Sequence changes in an antibody Fv docked on the protease Prp: a residue-level account

The target is Prp from Sediminispirochaeta, a cysteine protease that takes part in processing a ribosomal protein. The binder is an antibody Fv, and its VH and VL are each numbered sequentially from the first residue shown. Structures and outcomes alike are computed by a model; nothing here has been measured.

Target, Prp: MVTVVVSLDEAGIVREMTAEGHALGFAKGENPVCAAVTVLVRTYLRWIEIGGIESVEGEAPKSGVLYASVGKPCRERESLFQGASQFLLTGLSDLHETFPRQCSLRVKRFKE

Starting design: VH: QVQLKQSGPGLVQPSQSLSITCTVSGFSLEYYQVHWVRQSPGKGLEWLGVIEADGDTIYNTPFTSRLSINKDNSKSQVFFKMNSLQSNDTAIYYCARTQWYSPDYLAYWGQGTLVTVSA VL: DILLTQSPVILSVSPGERVSFSCRASQSIIYNLHWYQQRTNGSPRLLIKYYNQLASGIPSRFSGSGSGTDFTLSINSVESEDIADYYCQQVNNGRLTFGAGTKLELK

Structure prediction before any mutation:
């Protein structure tokens, strides 16, 4: 079971993410659902970084825990981040619906 | 705090082997790539290779025959070994870490290990 | 492998001056060029990622720009703590290459 917690701000932008579970890391791609979650999360964060828009911070402080946060985009880029956030959530939601015993998705409100 | 701490400096005779241990703290080694880079007056910064999160390695072409990088995730240690050293291998050797979500840049660096190969 | 050529080898400036460092790639790079600072007796420190983004904790006087084969690091008002060597780095197929570096020194 991989549990993904995503925090959205008032504009619907993903500002924080945690992934937790028995999956022992990216090197342990034995679980296809865990690998799919990993790719979606990494791609979202990497895309934001490559785009040069806001700060991205993240660490894996211990086995089975991945954490990341994204800074608030400027007003001109808000729509872009809303679209990217919806794209990410669509992928994670599909994994949860298709593999409910292997992927749990929780959506929370981001508190500044 | 993210830290990469390297074993101390070495004096190596020609044709001998170099071993450096990079001990990490503040993060889980199983999620990150660890790169090795050396620095010499003649060549500046030179990338030597990487051990990836899954344990696979890529070595820079000139070093493929004499470089071995391994790790132990449970001990939080990365092991660098290079054989057949010559005087032009005198350099400061660094271990350095990427981000878990991006393999493209080296966000954190060890303190470096000065290695001198006697003439 | 992509070759990175840095110029000039040495920059000599007075405090408060603007300075620019050049890094030229042998092939076009879209975004995967990064800059490092190394002070005397220190380890390299990530300065700029993805050609134009400040790394965490880097002062706003630093900036990066460029596209294709030509990339620039700039300091808009040099401070004494900026005296260091500066390196660019690219990655291609998991393999890293560094430029030869530019030394910034104080007049």
């Amino acid at each position: 079971m991989v549990t993904v917690v995503v925090s959205l701000d008032e504009a619907g932008i993903v500002r924080e993410m945690t992934a937790e579970g028995h999956a022992l890391g990216f090197a342990k791609g034995e679980n296809p659902v865990c690998a799919a979650v990993t790719v979606l999360v990494r791609t979202y964060l990497r895309w934001i970084e490559i785009g040069g828009i806001e700060s991205v911070e993240g660490e894996a402080p211990k086995s089975g825990v991945l954490y990341a946060s994204v800074g608030k985009p400027c007003r001109e880029r808000e729509s872009l981040f809303q679209g990217a956030s919806q794209f990410l959530l669509t992928g994670l939601s599909d994994l949860h619906e298709t593999f409910p015993r292997q992927c749990s998705l929780r959506v929370k409100r981001f508190k500044e | 705090q993210v830290q990469l701490k390297q074993s101390g400096p070495g004096l190596v005779q020609p044709s001998q082997s170099l071993s450096i241990t990079c001990t990490v703290s503040g993060f889980s080694l199983e999620y990150y790539q660890v790169h090795w880079v050396r620095q010499s007056p003649g060549k500046g910064l030179e990338w030597l290779g990487v051990i990836e999160a899954d344990g696979d390695t890529i070595y820079n072409t000139p070093f493929t025959s004499r470089l071995s990088i391994n790790k132990d995730n449970s001990k939080s240690q990365v092991f660098f070994k290079m054989n057949s050293l010559q005087s032009n291998d005198t350099a400061i050797y660094y271990c350095a870490r990427t981000q878990w979500y991006s393999p493209d840049y080296l966000a954190y660096w060890g303190q470096g290990t000065l290695v001198t190969v006697s003439a | 492998d992509i070759l990175l050529t840095q110029s000039p080898v040495i920059l000599s400036v007075s405090p408060g001056e603007r300075v620019s460092f050049s890094c030229r790639a042998s092939q076009s790079i879209i975004y995967n060029l990064h800059w490092y600072q190394q002070r005397t007796n220190g380890s390299p420190r990530l300065l700029i990622k993805y050609y134009n983004q400040l790394a965490s904790g880097i002062p706003s006087r630093f900036s990066g720009s460029g596209s294709g084969t030509d990339f620039t690091l700039s300091i808009n008002s040099v401070e004494s703590e900026d005296i260091a060597d500066y390196y660019c780095q690219q990655v291609n197929n998991g393999r890293l290459t560094f430029g030869a570096g530019t030394k910034l020194e104080l007049k």

In the starting model, VH covers most of the site. Its first loop lies against Prp loops 22-28 and 60-64: VH Ser28 shares a backbone-to-backbone hydrogen bond with Prp Ala60, and VH Tyr31 sits among Leu24, Gly25, Ala60, Ser63 and Leu66. The third loop crosses the helix holding Arg42, Leu45, Arg46 and Glu49 and the neighboring strands, with VH Trp100 and Tyr101 at its center. VL meets the helix end, around Glu49 to Gly52. Each trial below modifies the running best, which is replaced only by a variant predicted to be better.

1. This trial combines VH A53G/A107D with VL Q53K. Neither VH residue has a steady contact with Prp; the side chain of VL Gln53 hydrogen-bonds to the backbone of Glu49 and packs on Gly52. The set is predicted to leave stability about unchanged, and the starting design remains the running best. VL Lys53 bonds instead to the backbone of Ile50 and still packs on Gly52, while the two VH positions stay without contacts. One anchor replaces another, which may be why little changes.

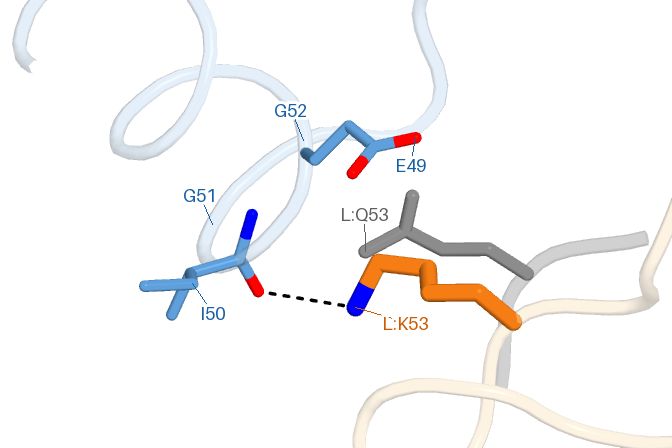
VL Q53K near Prp Glu49, Ile50, Gly51 and Gly52, with the old side chain gray, the new one orange and target residues blue. Each close-up shows one of several predicted models, with close polar atoms joined by dashes; the text counts only contacts that most of the models share.

2. The swap is VH E30R, which reverses a charge. Glu30 hydrogen-bonds to Prp Ser63 and packs against it. The complex is predicted to be neither stabilized nor destabilized to any real degree, so the running best stands. Arg30 keeps a hydrogen bond to Ser63, and its side chain adds others to the backbone of His22 and Leu24, plus packing on Ala23. The contacts do not explain why these additions bring no predicted gain.

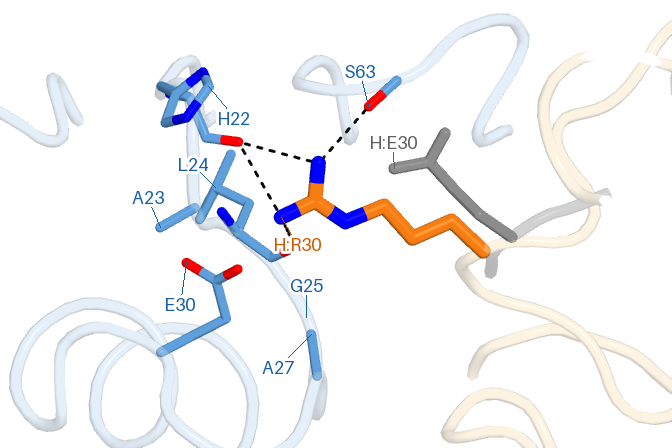
VH E30R, shown with Prp residues including His22, Ala23, Leu24 and Ser63.

3. Three swaps in the third VH loop arrive together: R97Y/W100F/D104Q. Arg97 forms a salt bridge with Prp Glu59, and Asp104 forms one with Arg46. Trp100 packs on Val41, Arg42, Leu45, Glu59 and Leu66, and its side chain hydrogen-bonds to the backbone of Tyr67. The trio is predicted to destabilize the complex strongly and is dropped. Tyr97 and Gln104 have no steady contact with Prp; Phe100 packs on Arg42, Leu45, Gly58 and Leu66. Lost charge pairs and a smaller ring both plausibly contribute, but their shares cannot be separated.

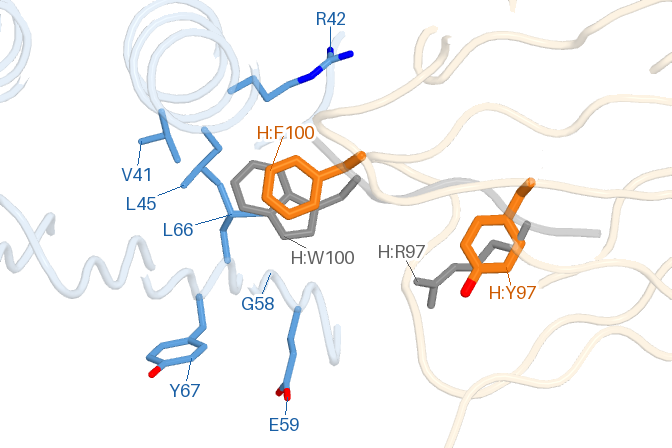
VH W100F and R97Y beside Prp residues including Arg42, Leu45, Glu59, Leu66 and Tyr67.

4. VH Y31K is tested alone. Tyr31 packs on Prp Leu24, Gly25, Ala60, Ser63 and Leu66, and its side chain hydrogen-bonds to the backbone of Gly64. The swap is predicted to destabilize the complex, so Tyr31 is retained. Lys31 packs only on Ala60, and VH Arg97 also loses its salt bridge with Glu59. A likely reason is that a flexible, charged chain cannot replace the aromatic surface of tyrosine here.

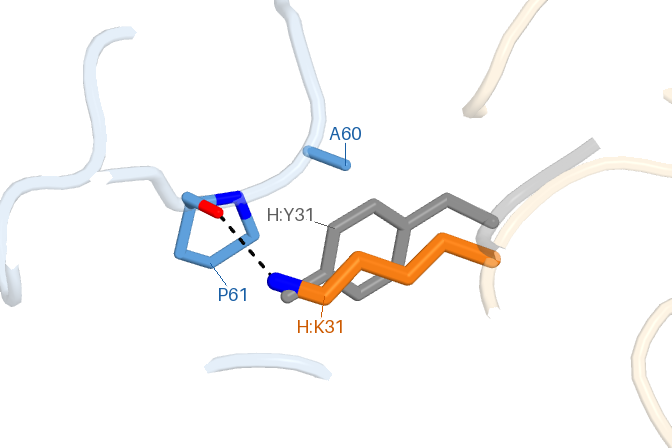
VH Y31K with Prp Ala60 and Pro61, the old binder laid onto the new pose.

5. Here VH R97Y is paired with Y101V. Arg97 holds the salt bridge to Prp Glu59; Tyr101 packs on Arg42, Leu45, Val56 and Gly58, and its side chain hydrogen-bonds to the backbone of Val56. A large destabilization is predicted, and the pair is rejected. The model cannot place this variant reliably, so no new contacts can be read. The loss of the ring at 101 and of the charge at 97 are both candidate causes.

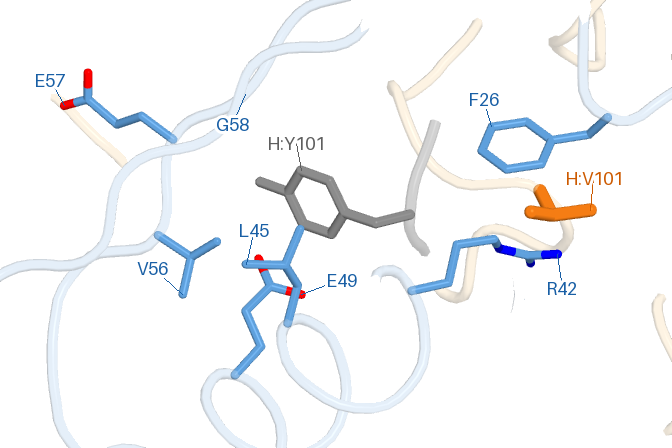
VH Y101V near Prp residues including Arg42, Leu45, Glu49 and Val56, the variant laid onto the earlier design's pose.

6. The swap is VH S28G. Ser28 makes the backbone-to-backbone hydrogen bond with Prp Ala60 and packs on Lys62. This variant is predicted to destabilize the complex and is not carried forward. Gly28 keeps no steady contact with Prp, and the VH Arg97 salt bridge to Glu59 disappears as well. Glycine has no side chain to pack and is more flexible, which may loosen this edge of the loop.

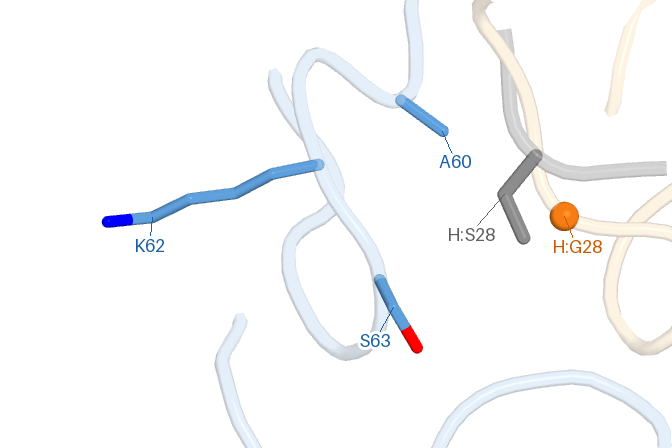
VH S28G with Prp Ala60, Lys62 and Ser63.

7. VH Y31R/P103R is joined by VL Y31K. VH Tyr31 has the broad contacts described in trial 4, VH Pro103 packs on Prp Arg46, and VL Tyr31 packs on Ile50. Predicted stability ends up roughly level, and the running best is kept. VH Arg31 packs only on Ala60, Arg103 lies close to the like-charged Arg42, and VL Lys31 makes only slight contact with Ile50. VH Trp100 gains packing on Gly58 and Ala60, which may offset part of the loss, though the contacts do not fully explain the tie.

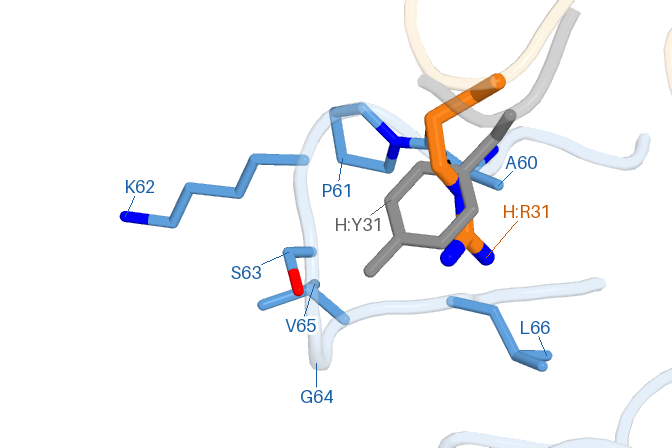
VH Y31R beside Prp residues including Ala60, Ser63, Gly64 and Leu66.

8. VH Y31D is combined with VL Q53K/V91N. VH Tyr31 has the same ring contacts and the same bond to the Gly64 backbone as before; VL Gln53 bonds to the backbone of Glu49, and VL Val91 touches nothing on Prp. The set is predicted to destabilize the complex, and none of it is kept. VH Asp31 packs only on Ala60, VL Lys53 bonds to the backbone of Ile50, and VL Asn91 remains without contact. The small, charged aspartate offers little to a partly greasy surface, a probable but unisolated cause.

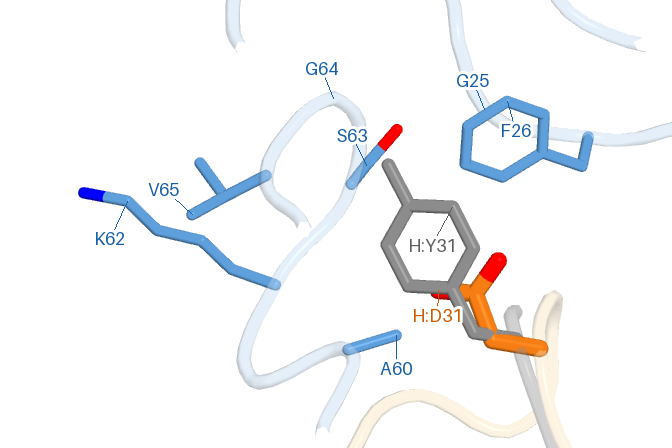
VH Y31D with Prp residues including Phe26, Ala60, Ser63 and Gly64.

9. VH Y31T/W100N replaces two aromatic residues at once. Tyr31 spans Prp Leu24 to Leu66 as before, and Trp100 packs on Val41, Arg42, Leu45, Glu59 and Leu66 while bonding to the Tyr67 backbone. The predicted destabilization is large, and both swaps are discarded. No dependable placement emerges, so the new contacts are unknown. Losing two large rings together is a reasonable explanation, without showing which matters more.

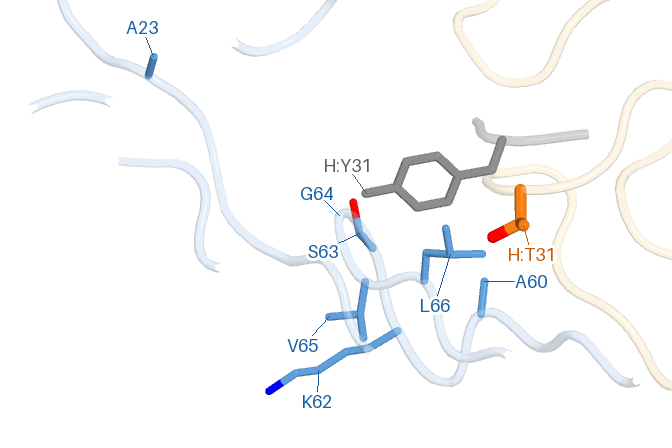
VH Y31T near Prp residues including Ala23, Ala60, Ser63 and Leu66.

10. VH S28Y/Y32W enlarges two positions in the first loop. Ser28 has its backbone bond to Prp Ala60 and packs on Lys62; the side chain of Tyr32 hydrogen-bonds to Glu59 and to the backbone of Ala60, on which it also packs. Together the swaps are predicted to destabilize the complex, leaving the running best in place. The binding pose shifts: Tyr28 packs on Ser63, and Trp32 moves onto Gly25, Phe26 and Leu66. The added bulk may displace the loop from Ala60.

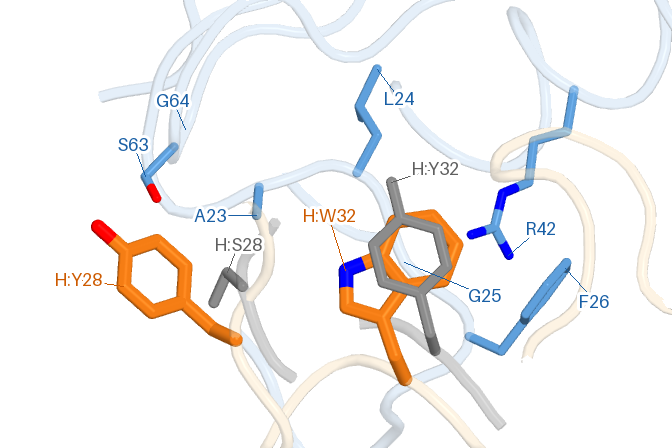
VH Y32W and S28Y with Prp residues including Gly25, Phe26 and Ser63, the old binder laid onto the new pose.

11. VH S28A removes only a hydroxyl group. Ser28 still has the backbone bond to Prp Ala60 and the packing on Lys62. This swap is predicted to stabilize the complex, and the variant becomes the running best. Ala28 keeps both contacts, while VH Tyr31 loses packing on Ser63 and VH Asp54 loses packing on Ala27. The serine hydroxyl makes no recorded bond to Prp, so shedding a polar group may be mildly favorable here.

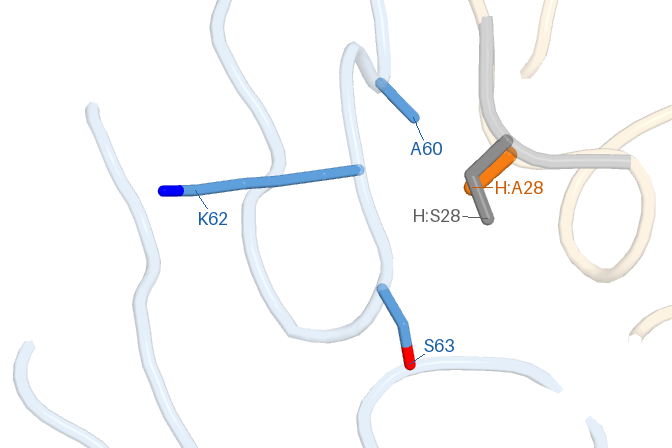
VH S28A with Prp Ala60, Lys62 and Ser63.

12. VH A28E puts a longer, negative side chain at the same position. Ala28 has the backbone bond to Prp Ala60 and packs on Lys62. The swap is predicted to destabilize the complex, and Ala28 stays. Glu28 only grazes Ser63, the bond to Ala60 is gone, and no salt bridge with Lys62 forms. Size seems to outweigh any attraction between opposite charges.

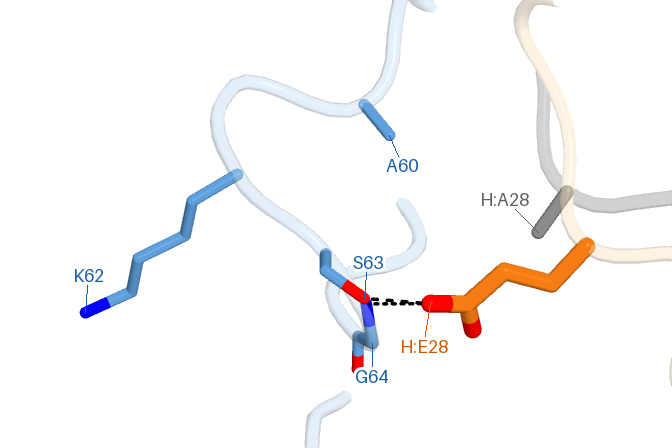
VH A28E with Prp Ala60, Lys62, Ser63 and Gly64.

13. VH D54H is paired with VL Q53K. In the running best, VH Asp54 forms a salt bridge with Prp Lys28, and VL Gln53 bonds to the backbone of Glu49 and packs on Gly52. The pair is predicted to stabilize the complex and is carried forward as the running best. VH His54 has no steady contact, whereas VL Lys53 packs on Glu49, Ile50 and Gly52 and bonds to the Ile50 backbone. VH Tyr101 also gains a hydrogen bond to Glu49. A positive charge beside Glu49 is a plausible benefit, but the two swaps are not separated.

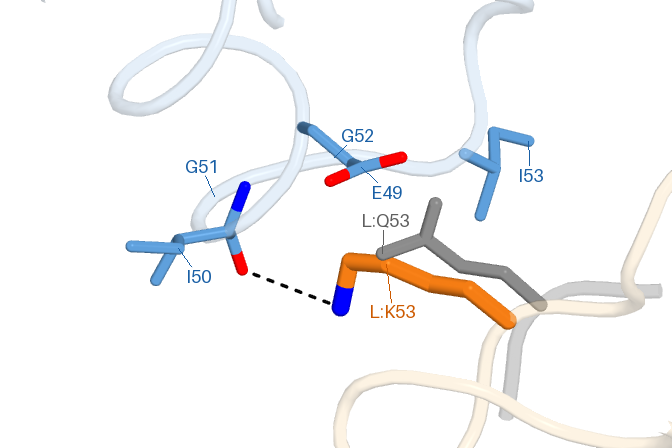
VL Q53K near Prp Glu49, Ile50, Gly51, Gly52 and Ile53.

14. VH Y31S/P103I comes with VL Y50G. VH Tyr31 now packs on Prp Ala60 and Ser63 and bonds to the Gly64 backbone, VH Pro103 packs on Arg46, and VL Tyr50 packs on Glu49 and Ile50. The trio is predicted to destabilize the complex, so all three are dropped. VH Ser31 and Ile103 leave only slight contacts, and VL Gly50 leaves none. Two tyrosine rings are lost together, which probably matters, though no single swap can be blamed.

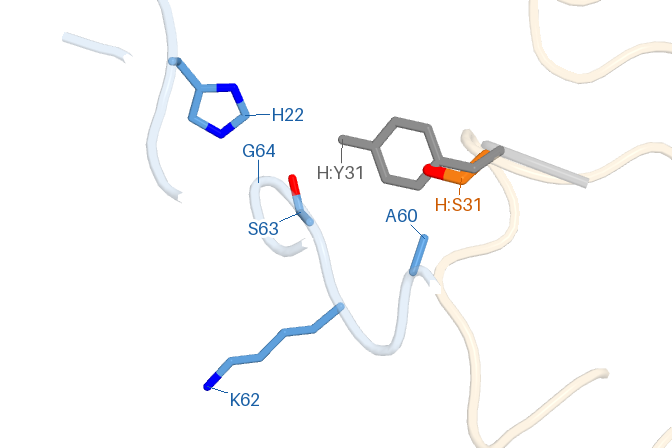
VH Y31S beside Prp residues including His22, Ala60, Ser63 and Gly64.

15. VH Y31W keeps an aromatic ring but loses the hydroxyl. Tyr31 packs on Prp Ala60 and Ser63, and its side chain bonds to the backbone of Gly64. The swap is predicted to destabilize the complex, and Tyr31 remains. Trp31 packs more widely, on Leu24, Gly25, Phe26, Thr38, Ala60 and Leu66, but the bond to Gly64 is lost, as is the one between VH Tyr101 and Glu49. Greater surface apparently does not repay the lost polar contacts.

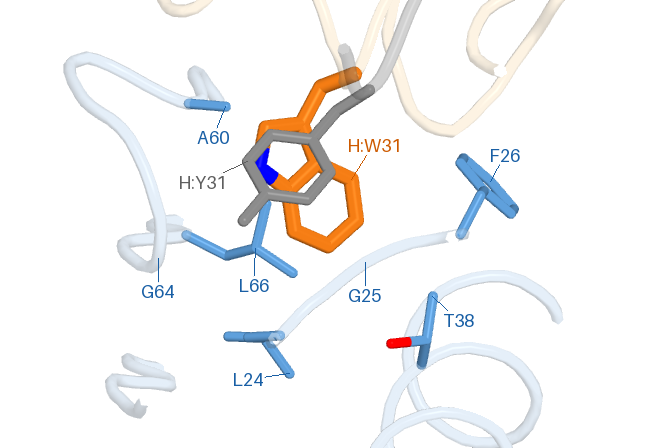
VH Y31W with Prp residues including Leu24, Phe26, Ala60 and Leu66.

16. VH V34F/H54D/Y101W restores the original aspartate at position 54. Val34 and His54 have no steady contact with Prp; Tyr101 packs on Arg42, Leu45, Glu49, Val56 and Gly58 and hydrogen-bonds to Glu49. The set is predicted to stabilize the complex and becomes the running best. Trp101 keeps these contacts and adds packing on Glu57; Asp54 shares a backbone-to-backbone bond with Phe26 and packs on Ala27 and Lys28; Phe34 still touches nothing on Prp. The larger ring at 101 may help, but credit belongs to the set.

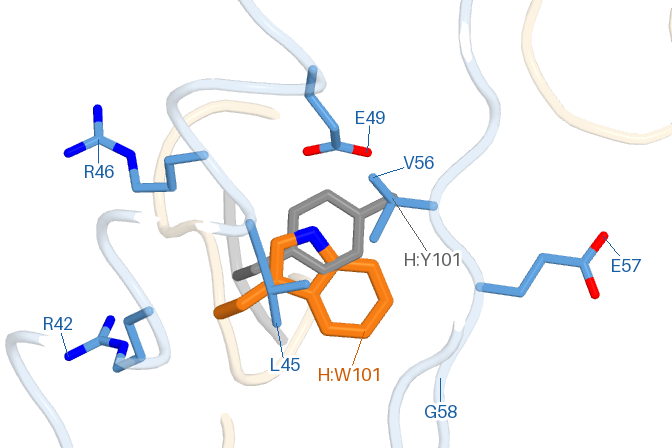
VH Y101W near Prp residues including Arg42, Leu45, Glu49, Val56 and Glu57.

The last variant is the overall best, predicted to stabilize the complex strongly relative to the starting design. It differs from that design by VH S28A/V34F/Y101W and VL Q53K.

Final design: VH: QVQLKQSGPGLVQPSQSLSITCTVSGFALEYYQFHWVRQSPGKGLEWLGVIEADGDTIYNTPFTSRLSINKDNSKSQVFFKMNSLQSNDTAIYYCARTQWWSPDYLAYWGQGTLVTVSA VL: DILLTQSPVILSVSPGERVSFSCRASQSIIYNLHWYQQRTNGSPRLLIKYYNKLASGIPSRFSGSGSGTDFTLSINSVESEDIADYYCQQVNNGRLTFGAGTKLELK

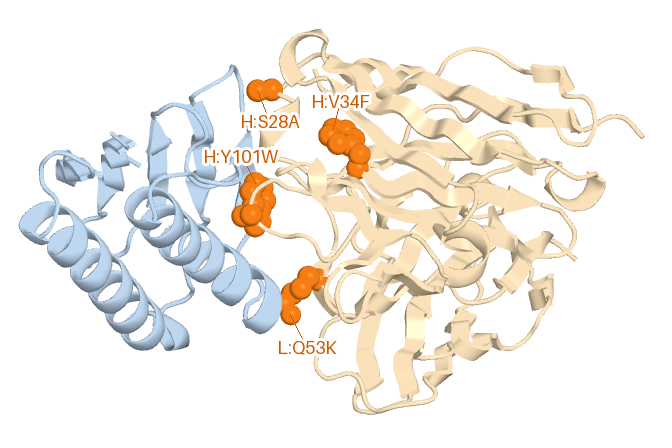
The whole final complex, with Prp pale blue, the binder pale orange and the side chains that differ from the start as orange spheres.

What this target wants from a binder, as far as the predictions show, is a broad aromatic center with small or polar contacts around it. VH 28 favors a small residue that preserves the backbone bond to Prp Ala60: alanine does best, while glycine and glutamate each fare worse alone. VH 31 favors tyrosine, which offers both a ring and a hydroxyl; lysine and tryptophan are each worse alone, and arginine is tolerated only within a triple swap. VH 100 and 101 appear to need large aromatic side chains against Arg42, Leu45 and the adjoining strands, though every swap there came with others.

Around this center, charge is best matched to Prp. VH Asp104 pairs with Arg46 and VL Lys49 with Glu49, although the first was tested only in a group and the second not at all. VL Lys53 also suits the Glu49 to Ile53 edge, but its effect varies with its companions. VH Arg97 remains uncertain: both sets replacing it fare far worse, yet the final model lacks its salt bridge to Glu59. VH 54 is unresolved too, since both histidine and the restored aspartate appear in improved sets. The predictions advise against bulk or flexibility at VH 28, against trading away the tyrosine at VH 31, and against shrinking several aromatic residues at once.